A lysine on one of the target's β-strands stands out at this site, offering a charged, hydrogen-bonding tip among nonpolar and acidic neighbors. The target is the C-terminal domain-containing protein of the capsular polysaccharide assembling protein CapF type, and the binder is a nanobody, numbered sequentially along its chain. Structures and changes in binding are all predictions; nothing here has been measured.

Target: MIKLIDRYFIHRDERGLLEGLINFGEWKEFNMITSFSGAIRGNHYHKDTEEIFIILDGEIKVITQRIENDKRVGEPNEKVVKSGDVFTIKPLINHTFYILQDSRWINCLSKKIIANNPDIHRVE

Starting nanobody: QVQLQESGGGLVQAGGSLRLSCAASGSISKHDTMTWYRQAPGKQREWVATMVDESRKLYASSVEGRFTLSRDNAKNTVYLQMNSLKPEDTAVYYCNLKRGSSSYWGQGTQVTVSS

This is the structural model for those sequences.
């Protein structure tokens, strides 16, 4: 239920490497997250907000599960993501990050999280 | 590299209980994901329950409230306690261990629930 995104551009020469990560969509909020091994982040879903995740360092077990009528439905999906991986999570997908090694990533949100009415929901 | 062995299956009357065991040949890490699946004759394999880490448990709606996951780290074993069994629970039950990119399967244990 995460969707891995390929580089849309790669250029390597004697100076190093240039990689194009994201060239689509509209993204309103970017955050840098650092998490230590053993931490658990998320365990929530969004009703309207799509997210992109850019893994800078580390290794994370991502557990996703579809939401219908505010309930978890179907088999959870598991994907281990590593440094360099870029992926999306669509609305109505519950997602939880289990940090396997000290990790650092950027998330990019299609809508701002508004403090008095955040698009962040949890299944009871 | 990791070997899994299921046990505890058998024949039981509807309404009865069984406890399945999935024993691993080595230590089970807190980061390992342990999953039970089942497959009835002529049907696709069906997800039953997942222990995402040593404390987080997810259940298929068809078994929630009746089946319970637990583990015993000293014995490297995960359990599926199955209560209020129904004929529809009749299947071969398989356990799976995911560790990073690796996935390991047991051979399965038959559960038969008579009406």
């Amino acid at each position: 239920m995460i969707k891995l995104i390929d580089r849309y551009f790669i250029h390597r020469d004697e100076r190093g490497l240039l990689e194009g990560l994201i060239n689509f969509g509209e993204w309103k909020e970017f955050n840098m997250i650092t998490s230590f091994s053993g931490a658990i982040r998320g365990n929530h879903y969004h009703k309207d907000t799509e997210e992109i995740f850019i893994i800078l360092d580390g290794e994370i077990k991502v557990i996703t599960q579809r939401i219908e009528n505010d309930k978890r439905v179907g088999e959870p999906n598991e994907k281990v993501v590593k440094s360099g991986d870029v992926f999306t999570i669509k609305p109505l997908i519950n997602h939880t990050f289990y940090i396997l090694q000290d990790s650092r990533w950027i998330n990019c949100l299609s809508k701002k999280i508004i403090a008095n009415n955040p698009d962040i929901h949890r299944v009871e | 590299q990791v070997q899994l062995q299921e046990s505890g299956g058998g024949l039981v009357q509807a309404g009865g209980s069984l406890r399945l065991s999935c024993a691993a040949s080595g230590s089970i890490s807190k980061h390992d994901t342990m999953t039970w699946y089942r497959q009835a004759p002529g049907k696709q394999r069906e997800w039953v329950a997942t222990m995402v880490d040593e404390s987080r448990k997810l259940y298929a709606s068809s078994v929630e409230g009746r089946f319970t996951l637990s583990r015993d780290n000293a014995k490297n074993t995960v359990y599926l306690q199955m209560n209020s069994l129904k004929p529809e629970d009749t299947a071969v039950y398989y356990c799976n261990l995911k560790r990073g990119s690796s996935s390991y399967w047991g051979q399965g244990t038959q559960v038969t629930v008579s009406s």

That lysine, Lys61, begins with hydrogen bonds to the binder's Thr33 and the backbones of His31 and Val52. Thr33 also bonds to target Glu78. From the nanobody framework, Tyr37 hydrogen-bonds to target Glu75, and Trp47 lies against the loop from Gly74 to Pro76. Each round makes one or two swaps in the template, the best design so far.

## Round 1

D32P with V52L is predicted to be damaging. In the template, binder Asp32 only grazes target Lys61, while Val52 nestles against target Ile63 and Tyr98. The variant cannot be placed reliably. Proline may constrain CDR1, or leucine may crowd its neighbors, but the effects cannot be separated.

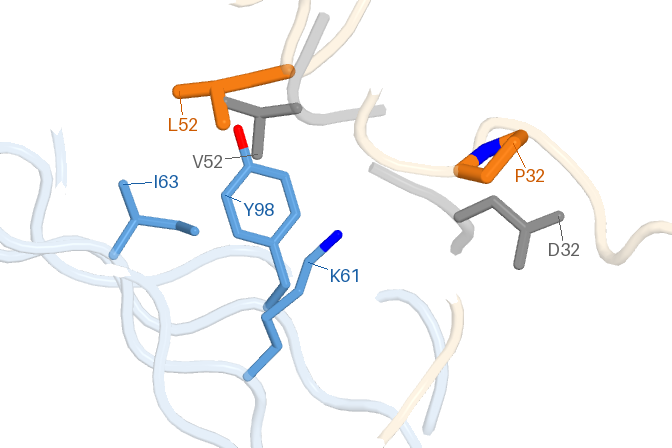
V52L and D32P near target Lys61, Ile63 and Tyr98, with old side chains gray, new ones orange and target residues blue. Throughout, dashed lines are the polar contacts of just the one model drawn; some don't hold up in repeat predictions, and the text doesn't count them.

## Round 2

H31E gives a large predicted loss. Binder His31 in CDR1 rests against target Leu100 and bonds to Lys61 through its backbone; with glutamate, the binding mode is uncertain. A carboxylate plausibly suits neither that leucine nor the site's acidic Glu59.

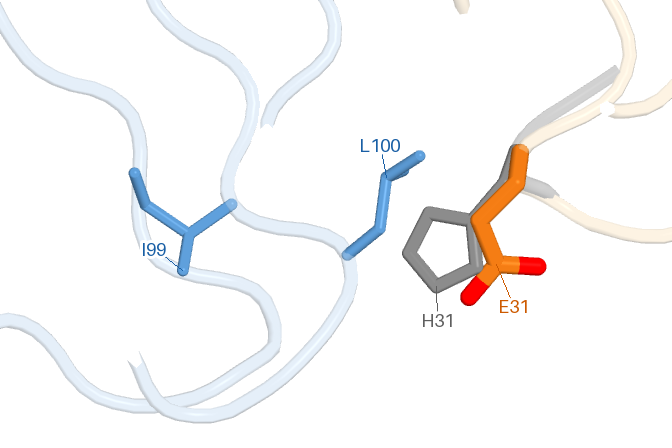
H31E laid onto the template's pose, beside target Ile99 and Leu100.

## Round 3

Together, D32R and R56K are computed to be unfavorable. Binder Asp32 and Arg56 make only glancing contacts, with target Lys61 and Tyr98 respectively, and no trustworthy complex emerges for the variant. Arginine at 32 might repel Lys61, though neither swap is tested alone.

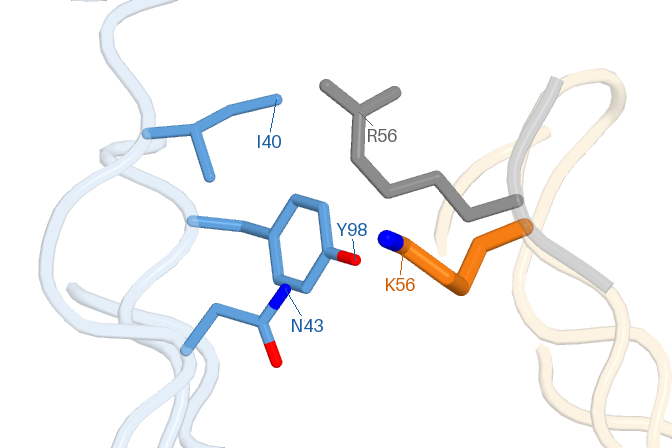
R56K near target Ile40, Asn43 and Tyr98.

## Round 4

Pairing D53P with L58F is expected to reduce affinity sharply. In CDR2, Asp53 brushes target Ile40 and Tyr98, and Leu58 leans on target Arg72 and Pro76. The variant's placement is unresolved, so a stiffened loop and an oversized ring both remain possible causes.

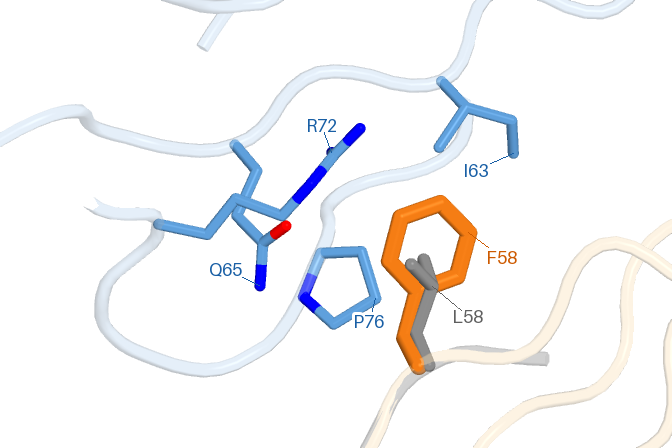
L58F laid onto the template's pose, with target Ile63, Gln65, Arg72 and Pro76.

## Round 5

D32W is predicted to be deleterious, and the starting design remains the template. Binder Asp32 hardly engages the target, and the variant has no dependable pose, so contacts do not explain this. The aspartate may help shape CDR1, which would fit all three replacements tried.

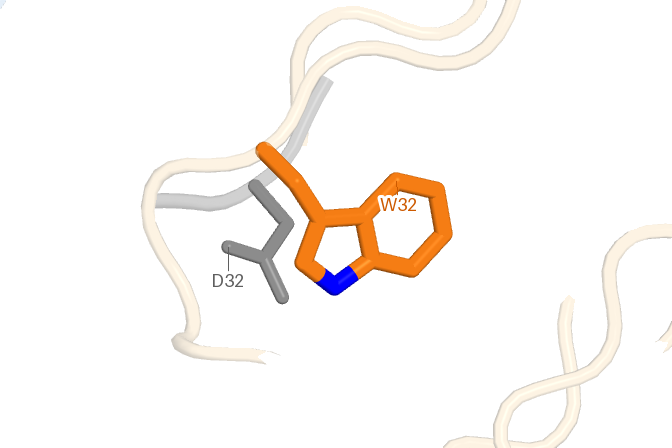
D32W, with no target residue close enough to be drawn.

## Round 6

H31R is predicted to be neutral and is not carried forward. Binder Arg31 forms a salt bridge with target Glu59, giving up histidine's Leu100 contact. The backbone bond to target Lys61 shifts to binder Lys30 and Asp32, and binder Leu58 leaves target Arg72. Gains and losses apparently cancel. A nearby acid would explain why position 31 accepts arginine but not glutamate.

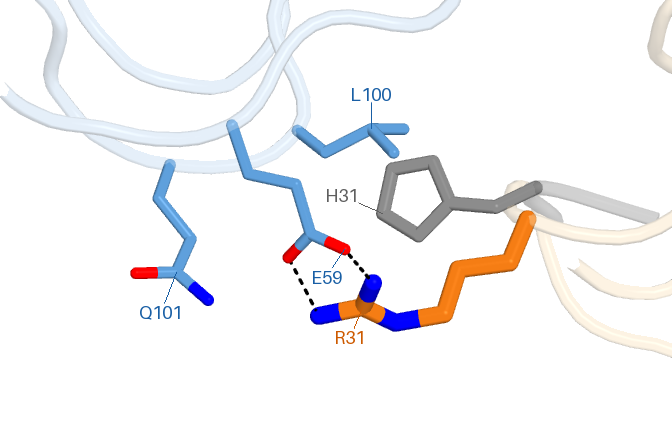
H31R with the old binder laid onto the new pose, near target Glu59, Leu100 and Gln101.

## Round 7

K98L is computed to be strongly unfavorable. Binder Lys98, in CDR3, only skims target Glu78, and the leucine variant does not dock convincingly. Even a loosely held positive charge may matter beside an acid.

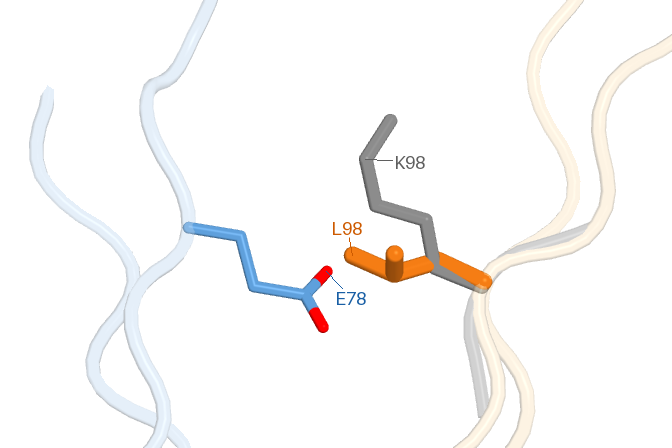
K98L laid onto the template's pose, beside target Glu78.

## Round 8

T50I brings a large predicted loss. Binder Thr50 in CDR2 sits against target Pro76; with isoleucine, the complex is too uncertain to read. Both side chains are β-branched, so the extra bulk or missing hydroxyl may be responsible.

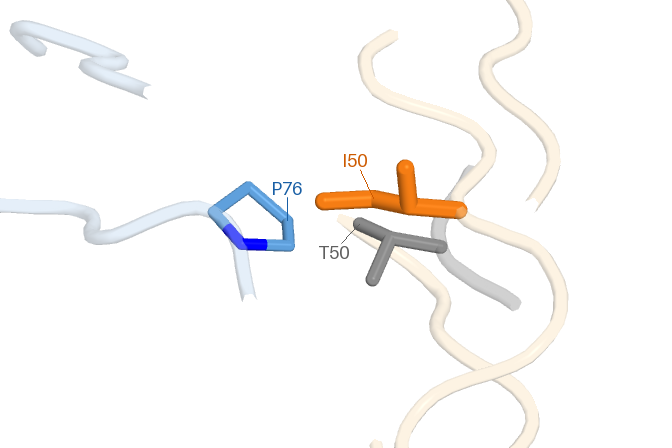
T50I next to target Pro76.

## Round 9

D53S is predicted to be beneficial, and the variant becomes the template. Binder Asp53 lightly touches target Ile40 and Tyr98, whereas serine grazes only Tyr98. No new contact accounts for the gain. Removing a charge beside a largely nonpolar patch may lower the cost of shedding water.

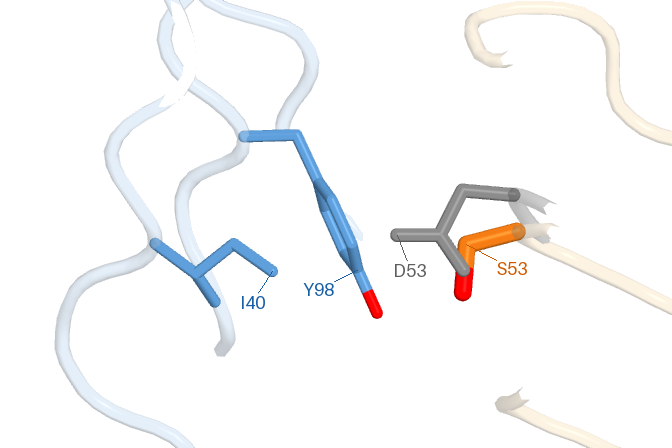
D53S beside target Ile40 and Tyr98.

## Round 10

S53W combined with L58Q is predicted to be highly damaging. Binder Ser53 sits at the edge of target Tyr98, and Leu58 meets target Arg72 and Pro76. The variant finds no credible pose. Tryptophan could be too large, or glutamine too polar, and the pairing hides which matters.

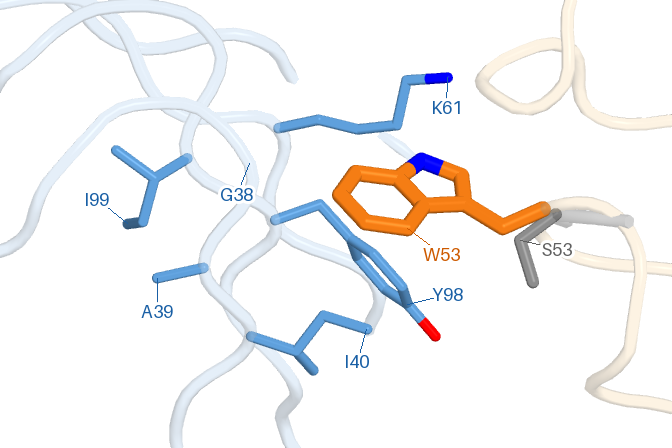
S53W among target Gly38, Ala39, Ile40, Lys61, Tyr98 and Ile99.

## Round 11

R56L is expected to enhance affinity and joins D53S in the template. Binder Arg56 in CDR2 lies near another positive charge, target Arg72. Leucine probably relieves that repulsion, and it settles against target Thr96. Elsewhere, binder Lys30 gains a side-chain contact and a backbone hydrogen bond at target Leu100, and Thr33 closes on target Glu78. Binder Thr50 and Leu58 lose touch with target Pro76 and Arg72, respectively.

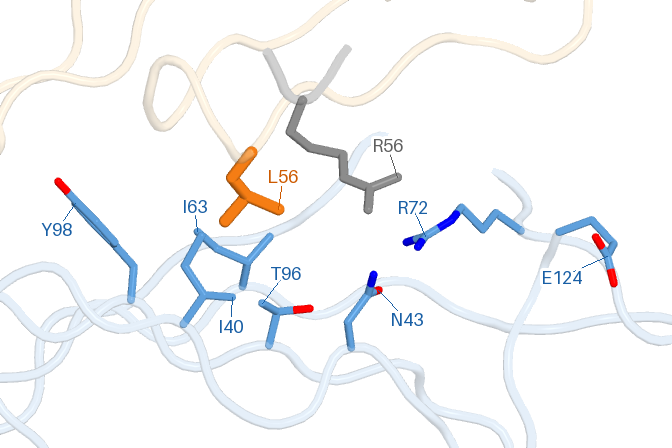
R56L with surrounding target residues, including Ile63, Arg72, Thr96 and Tyr98.

## Round 12

For K98I, the result is a large predicted loss. Binder Lys98 now lies along target Glu78, which isoleucine scarcely reaches; binder Thr50 regains target Pro76. Two nonpolar replacements have fared badly, suggesting that lysine's length, charge or both suit this acidic spot.

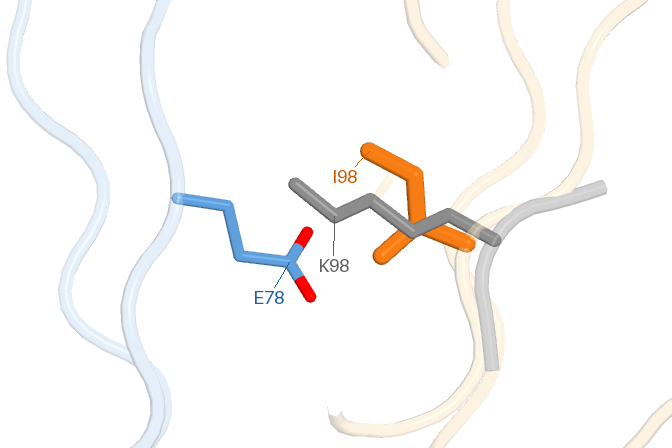
K98I beside target Glu78.

## Round 13

L56R with L58I is computed to be very unfavorable. The restored binder Arg56 trades the target Thr96 contact for a hydrogen bond to Asn43 and again approaches Arg72. Binder Ile58 keeps target Pro76, and Thr50 returns to it, but Lys30 loses target Leu100 and Ser53 loses target Tyr98. Round 11 implicates the arginine, though isoleucine may contribute.

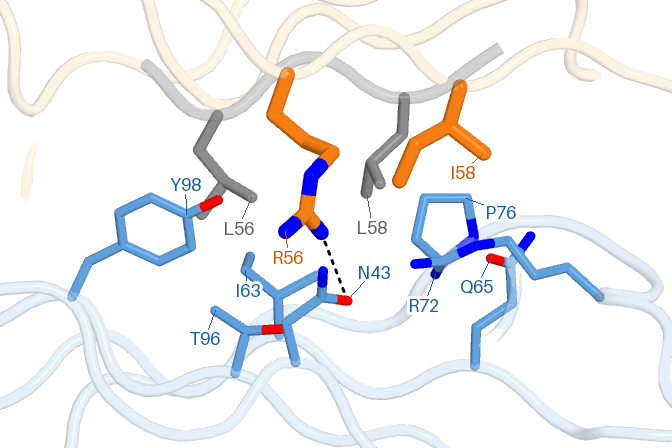
L56R and L58I near target Asn43, Arg72, Pro76 and Thr96.

## Round 14

S55R with S101D is predicted to be advantageous, and both enter the template. In CDR2, Ser55 just reaches target Ile40, while arginine lies against it, perhaps using its long aliphatic stem. Binder position 101 in CDR3 has no lasting target contact either way, and binder Lys98 loosens its packing with target Glu78. Arg55 offers the more visible explanation, but neither swap is isolated.

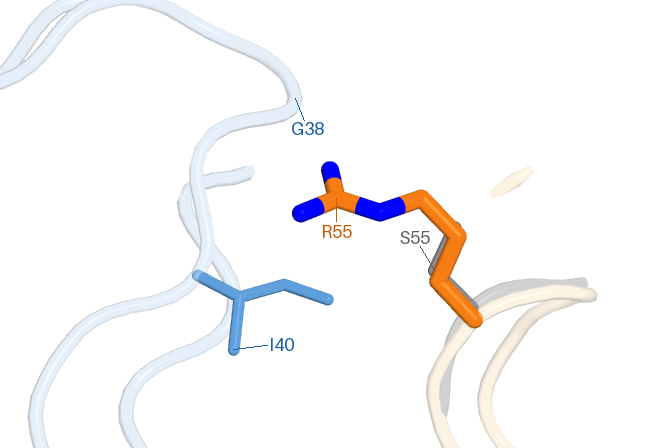
S55R near target Gly38 and Ile40.

## Round 15

T33N is expected to reduce affinity markedly. Binder Thr33 in CDR1 hydrogen-bonds to target Lys61 and Glu78 and fits snugly against the latter. Asparagine keeps both bonds but loses the snug fit, which suggests that shape matters alongside polarity.

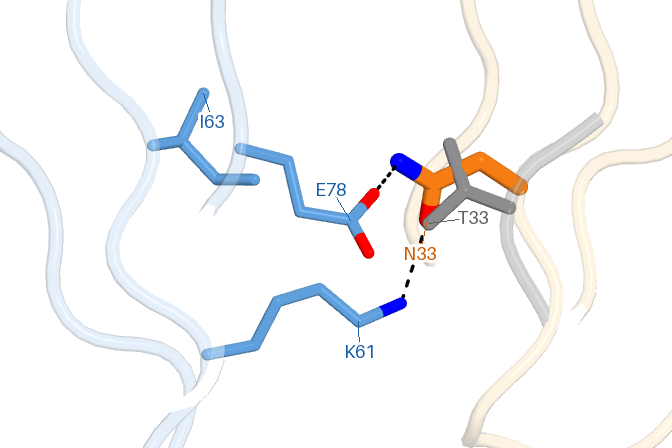
T33N among target Lys61, Ile63 and Glu78.

## Round 16

T33A is predicted to be strongly deleterious. Alanine loses both of threonine's hydrogen bonds and only brushes target Glu78. Binder Lys30 also loses a bond to target Ser37, and His31 leaves target Leu100; a new contact between binder Trp47 and target Gln65 does not compensate. Threonine seems to supply both a hydroxyl and the right bulk.

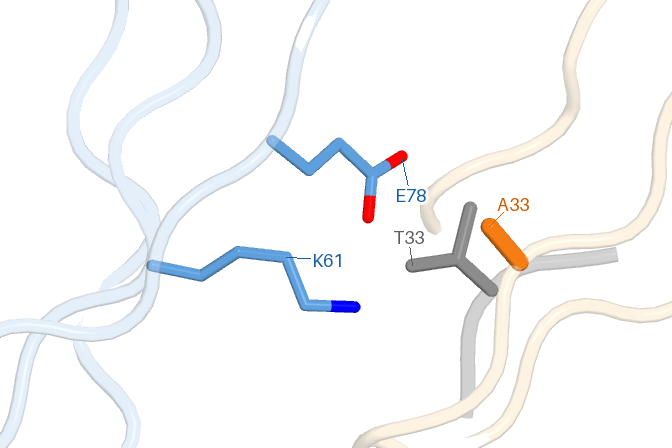
T33A near target Lys61 and Glu78.

## What the target wants

The best design comes from round 14 and carries D53S, S55R, R56L and S101D. It is predicted to be much more favorable than the start, with moderate confidence in its modelled interface.

Final nanobody: QVQLQESGGGLVQAGGSLRLSCAASGSISKHDTMTWYRQAPGKQREWVATMVSERLKLYASSVEGRFTLSRDNAKNTVYLQMNSLKPEDTAVYYCNLKRGDSSYWGQGTQVTVSS

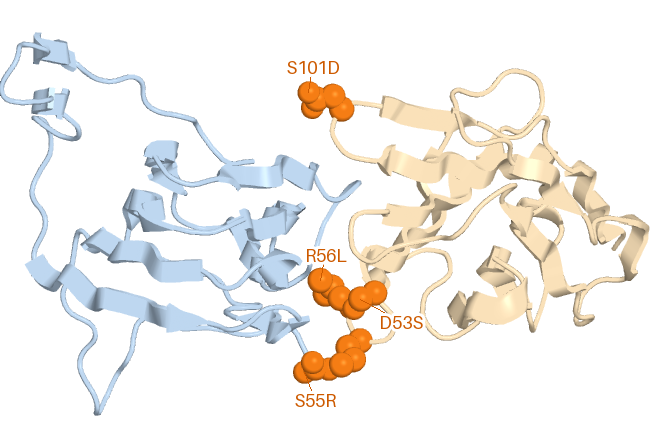
The final complex, with the target pale blue, the binder pale orange and side chains that differ from the start as orange spheres.

The predictions favor a polar core around target Lys61 and Glu78. Binder Thr33 bridges them, the backbones of Lys30 and His31 bond to Lys61, and binder Lys98 bonds to the backbone of Glu78. Lys30 also reaches target Ser37, Tyr98 and Leu100. Position 31 suits histidine or arginine.

Across CDR2, they favor small, uncharged serine at 53 beside target Tyr98, and nonpolar leucine at 56 against target Thr96. Arg55 covers target Ile40, although its benefit is seen only alongside Asp101. Val52 and Leu58 supply nonpolar contacts to target Ile63 and Pro76 but are never varied alone. Framework Tyr37 and Trp47, both untested, hold the target loop around Glu75.

The computed outcomes argue against an acid at binder position 31 or 53, arginine at 56, tryptophan at 32, isoleucine at 50, branched nonpolar side chains at 98, and asparagine or alanine in place of Thr33.